Designing a minibinder against a peroxiredoxin

The target is a thioredoxin-dependent peroxiredoxin from Candidatus Berkelbacteria.

Target sequence: MPIVVGETQHQDKIDLSSFLGDQNVVLYFYPKDNTPGCSLEAKGFNQLISDFEKLQTQVVGVSTDTKVSHTSFCGKYQLNFPLIADSDLRVSKLLGVVGKNGKTAMRATFVIDKKGVVRKIYENVKPAGHAKEVLNFLSSNLF

Starting binder sequence: SGEERARLRREAADLAPLLIDAFEMLVRQIRSGEAEEDPDLFREMVEAHVDIYRMLVDTLRRLA

All structures and outcomes here are computed predictions, untested by experiment.

Problem. Rank L18F, in the binder's first helix, against the starting design: which is predicted to bind more strongly?

Solution. The variant, by a wide margin. Leu18 rests against the target's Leu40 and Tyr77; Phe18 keeps both and reaches Ser39 and Lys43. Binder Met25 also gains contact with target Thr35 and Pro36, and binder Leu26 with Pro36. The larger ring probably fills this patch better. This variant becomes the current lead.

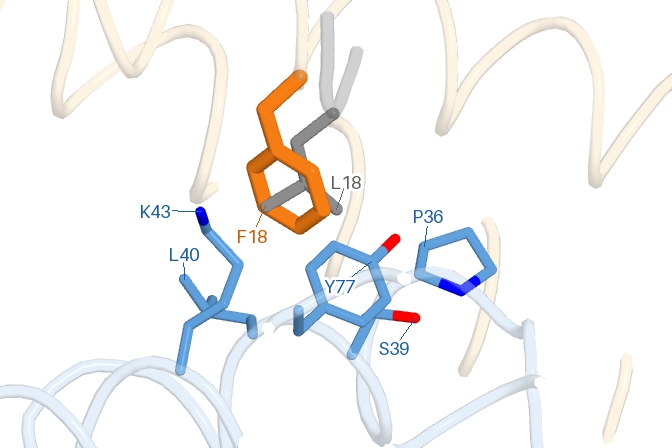
L18F, with the old side chain gray, the new one orange, and target Pro36, Ser39, Leu40, Lys43 and Tyr77 blue. The close-ups each come from a single predicted structure, whose polar contacts are dashed; the text counts only contacts that most of the models share.

Problem. True or false: with A22T in the first helix, predicted binding falls below the current lead's.

Solution. False; it improves. Both Ala22 and Thr22 sit against target Pro36, which threonine's extra bulk may fit more snugly, although binder Leu26 and Leu41 ease away from target Pro36 and Pro31, respectively. A22T is kept.

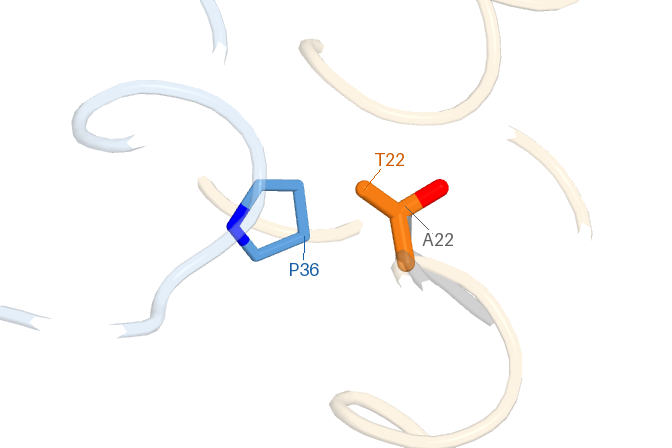
A22T beside target Pro36.

Problem. Does D40E, in the second helix, leave binding intact?

Solution. Yes, predicted binding is essentially untouched. Binder Asp40 lies against target Lys100 and forms a salt bridge with it. Glutamate loses the packing but keeps the charge pairing. The current lead stays.

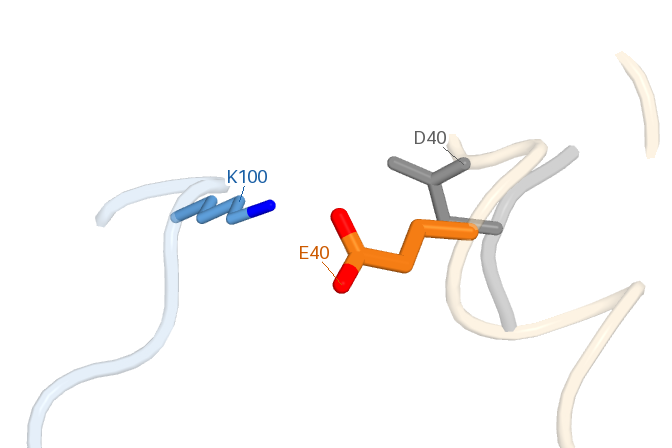
D40E beside target Lys100.

Problem. Would you expect L26I, in the first helix, to hold the target more firmly than the current lead does?

Solution. No, about as firmly in the prediction. Leu26 only grazes target Pro36, while its isomer isoleucine settles against it, for no evident benefit. Leu26 stays.

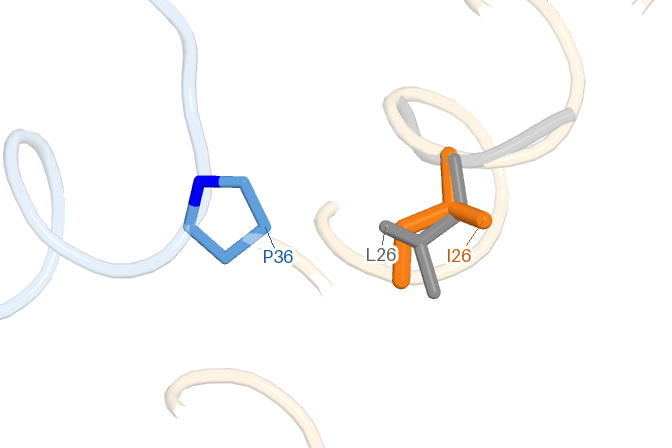
L26I beside target Pro36.

Problem. Does D51Y, in the second helix, strengthen binding?

Solution. No, predicted binding gets weaker. Asp51 hardly reaches target Ala128. Tyrosine presses on both Ala128 and target Leu40, but binder Met55 loses its own contact with Leu40, so the ring may be displacing a useful neighbour. The mutation is dropped.

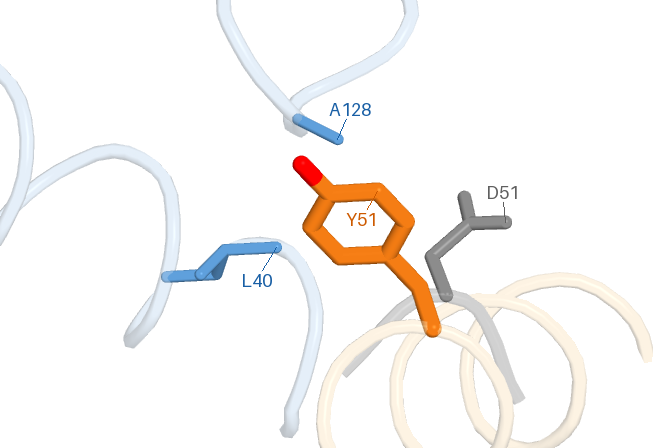
D51Y with target Leu40 and Ala128.

Problem. Rank E34Y, in the binder's loop, against the current lead: which binds more strongly?

Solution. Neither; they are predicted to be equivalent. Glu34's salt bridge to target Lys32 gives way to tyrosine packing on that lysine. Binder Glu37 gains a salt bridge to target Lys103, and binder Leu26 and Leu41 regain their proline contacts. Gains and losses may cancel, and the current lead stands.

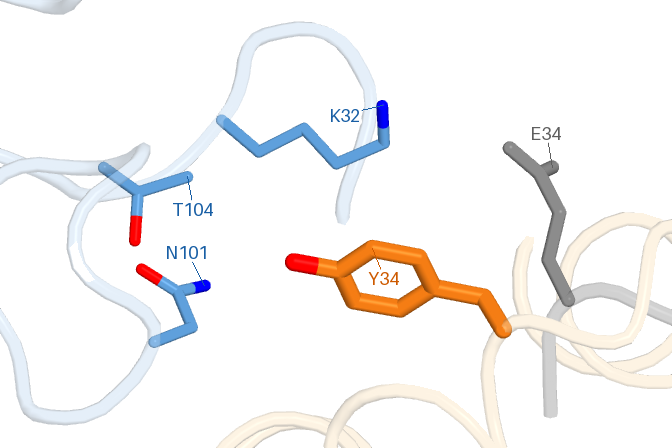
E34Y with target Lys32, Asn101 and Thr104.

Problem. True or false: with M25L in the first helix, the binder no longer matches the current lead.

Solution. True, it is predicted to bind far less well. Met25 lies along target Asn34, Thr35 and Pro36. The shorter, branched leucine misses Asn34, which suggests that reach matters here. Binder Leu41 returns to target Pro31, but the variant is discarded.

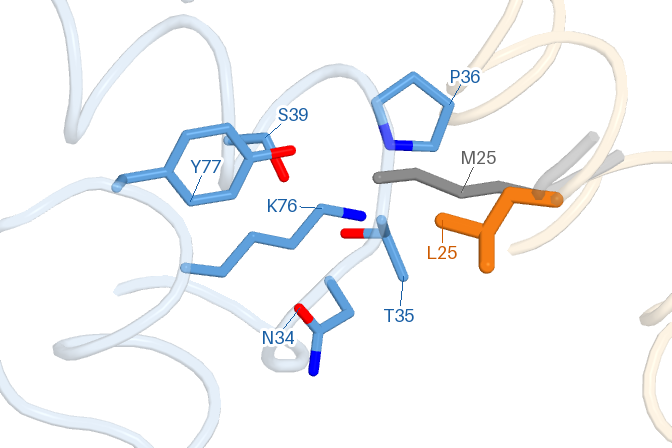
M25L with target Asn34, Thr35, Pro36, Ser39 and Tyr77.

Problem. Does D51L, in the second helix, leave binding intact?

Solution. Yes, modelled binding is about the same. Like aspartate, leucine only brushes target Ala128, and it also skims target Leu40. Unlike tyrosine, it spares binder Met55's contact, which may be why it is tolerated. Asp51 stays.

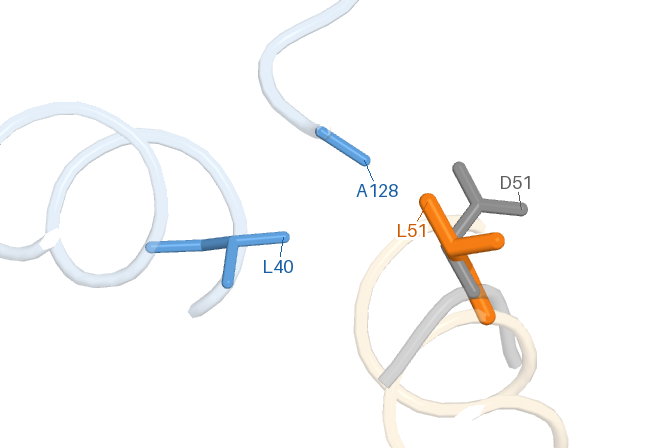
D51L with target Leu40 and Ala128.

Problem. Might M25Q, in the first helix, leave the target more firmly bound than the current lead does?

Solution. No, just as firmly, by prediction. Glutamine keeps target Asn34 and Thr35, gives up Pro36, and hydrogen bonds to target Ser39 and Tyr77. Binder Leu26 and His49 pick up Pro36 and binder Leu41 meets target Pro31, while binder Asp40 loses its salt bridge. A long, unbranched polar side chain can apparently stand in for methionine. The current lead is unchanged.

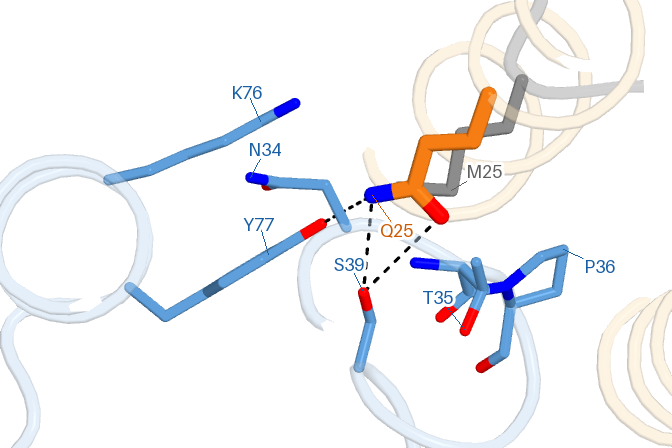
M25Q with target Asn34, Thr35, Pro36, Ser39 and Tyr77.

Problem. Does D40L, in the second helix, strengthen binding?

Solution. No, computed binding stays about level. Leucine cannot form aspartate's salt bridge and scarcely meets target Lys100, so that charge pair seems dispensable. The mutation is not kept.

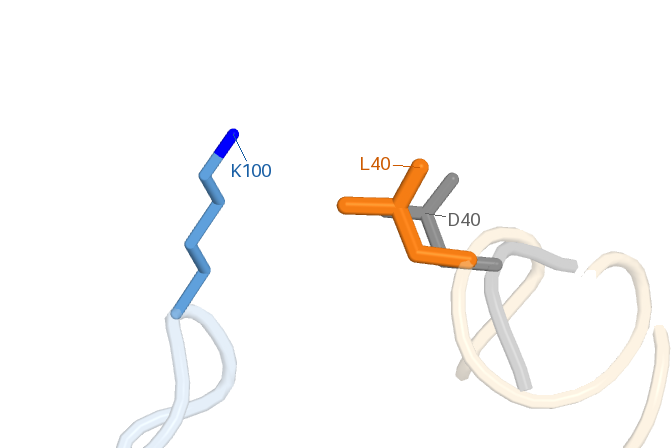
D40L beside target Lys100.

Problem. Rank D21S, in the first helix, against the current lead: which binds more strongly?

Solution. The current lead is predicted to be far stronger. Asp21 forms a salt bridge with target Lys76 and a hydrogen bond with target Tyr77. Serine manages only a hydrogen bond to Lys76. The lost charge and reach probably outweigh binder Leu41's renewed contact with target Pro31. Asp21 stays.

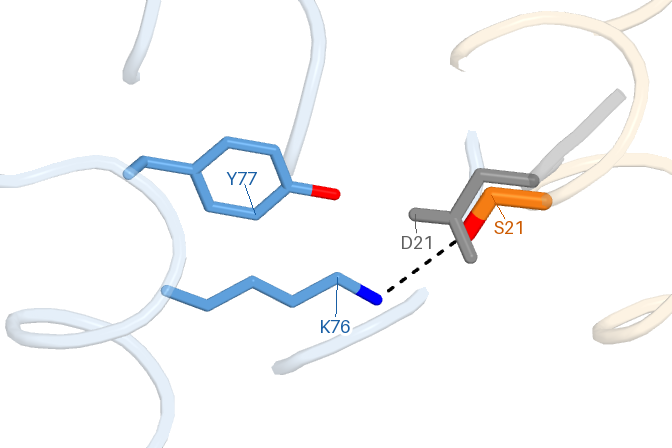
D21S with target Lys76 and Tyr77.

Problem. True or false: with A48I in the second helix, the binder no longer binds as well as the current lead.

Solution. True, predicted binding is much weaker. Ala48 sits against target Pro36, and isoleucine extends to target Gly37 and Pro127 too. Binder Leu41 gains target Pro31, but binder Met55 loses target Leu40. The added bulk may wedge the helix out of place, and the mutation is dropped.

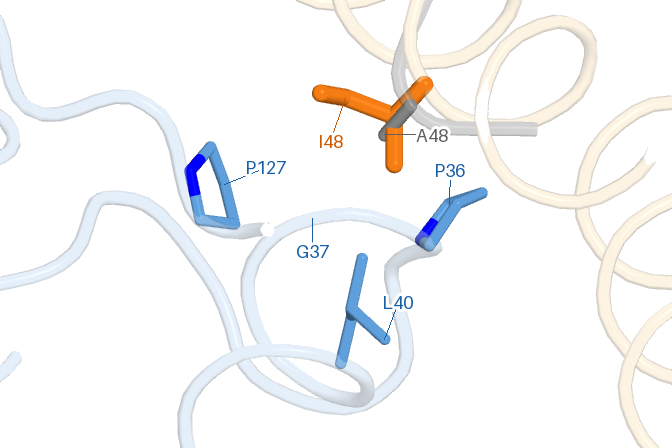
A48I with target Pro36, Gly37, Leu40 and Pro127.

Problem. Does M45L, in the second helix, leave binding intact?

Solution. No, it badly impairs predicted binding. Leucine touches target Thr35 and Pro36 just as Met45 does, so these contacts do not explain the drop. Binder Leu26 and Leu41 regain their proline contacts, but the salt bridges from binder Asp40 to target Lys100 and binder Glu44 to target Arg107 break. The latter loss may contribute. The current lead stays.

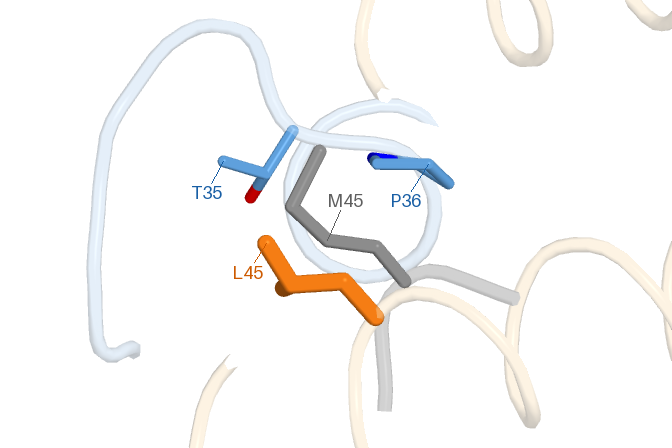
M45L with target Thr35 and Pro36.

Problem. Would you expect M45D, at the same position, to hold the target more firmly than the current lead does?

Solution. Yes, the predicted hold is firmer. Aspartate gives up methionine's contact with target Thr35, keeps Pro36, and hydrogen bonds to the backbone of target Gly37. That glycine lies at the start of a helix, where free backbone NH groups generally welcome a negative charge, a likely reason for the gain. Binder Leu26 and Leu41 regain their proline contacts here too. M45D joins the current lead.

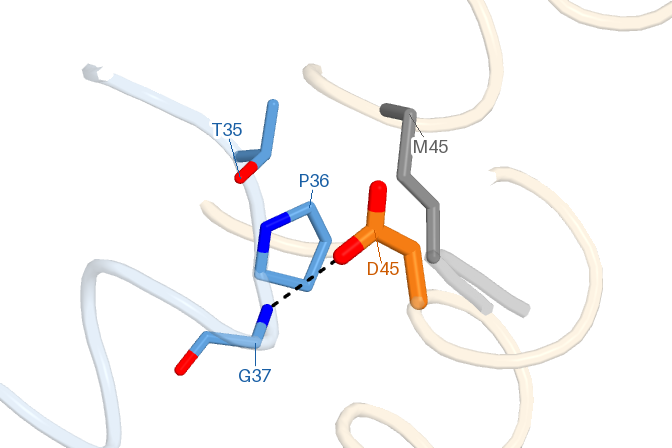
M45D with target Thr35, Pro36 and Gly37.

Problem. Does F18K, in the first helix, strengthen binding?

Solution. No, modelled binding weakens. Lysine keeps target Leu40 and hydrogen bonds to target Gln47, but loses the ring's contacts with Ser39, Lys43 and Tyr77. Binder Asp14 trades its salt bridge with Lys43 for a hydrogen bond to Gln47. Binder Thr22 gains Leu40, while binder Ala48 and Asp51 lose target Pro36 and Ala128, respectively. The patch seems to prefer a broad hydrophobic side chain, and Phe18 stays.

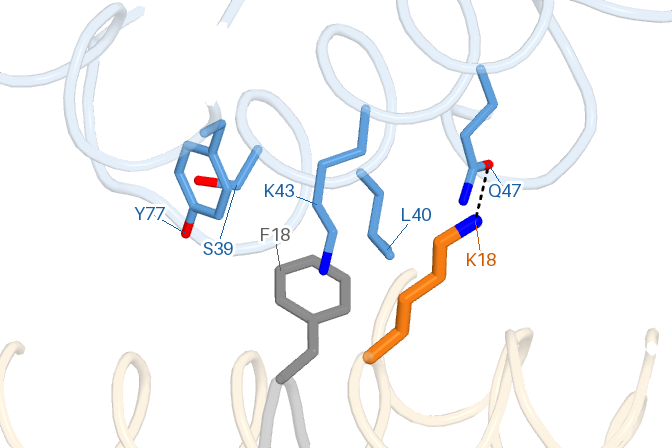
F18K with target Ser39, Leu40, Lys43, Gln47 and Tyr77.

Problem. Rank D38L, in the binder's loop, against the current lead: which binds more strongly?

Solution. The current lead, by a large predicted margin. Asp38 makes only glancing contact with target Asn101, yet the leucine variant cannot be placed reliably on the target. The contacts do not explain this; aspartate may help shape the loop leading into the second helix. The mutation is discarded.

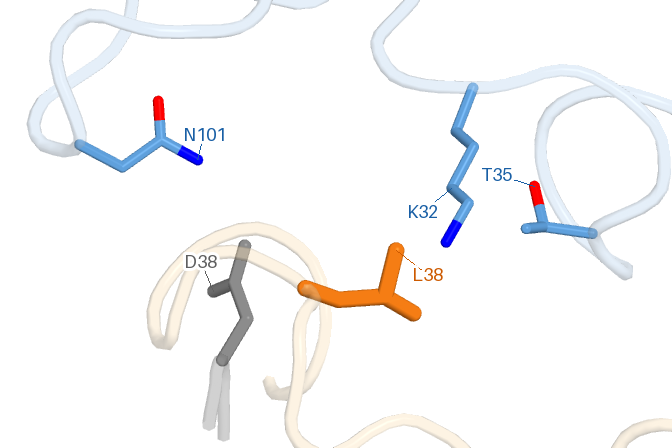
D38L, overlaid on the current lead's pose, with target Lys32, Thr35 and Asn101.

The best design is L18F+A22T+M45D. It has a confidently modelled interface and is predicted to bind far better than the starting design.

Final binder sequence: SGEERARLRREAADLAPFLIDTFEMLVRQIRSGEAEEDPDLFREDVEAHVDIYRMLVDTLRRLA

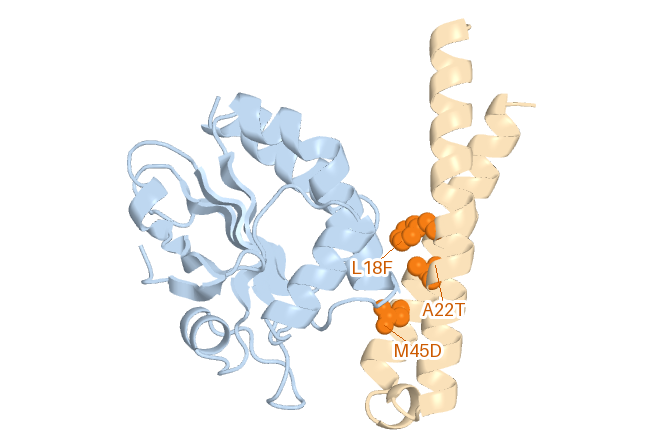
The final complex, with the target pale blue, the binder pale orange and the side chains of L18F+A22T+M45D as orange spheres.

The predictions favor a binder that surrounds the target's Pro36 and covers its Leu40 and Tyr77. On the binder's first helix, that means an aromatic ring at 18, aspartate at 21 to engage target Lys76 and Tyr77, threonine over alanine at 22, and methionine or glutamine at 25 to reach target Asn34. On the second helix, they favor aspartate at 45 for the backbone of target Gly37 and a small residue at 48, with Asp38 retained in the preceding loop.

Binder positions 26, 34 and 40 tolerate the mutations tried, and 51 accepts leucine. The predictions disfavor lysine at 18, serine at 21, leucine at 25, 38 or 45, and bulk at 48 or 51 that adds contacts while costing binder Met55 its place against target Leu40.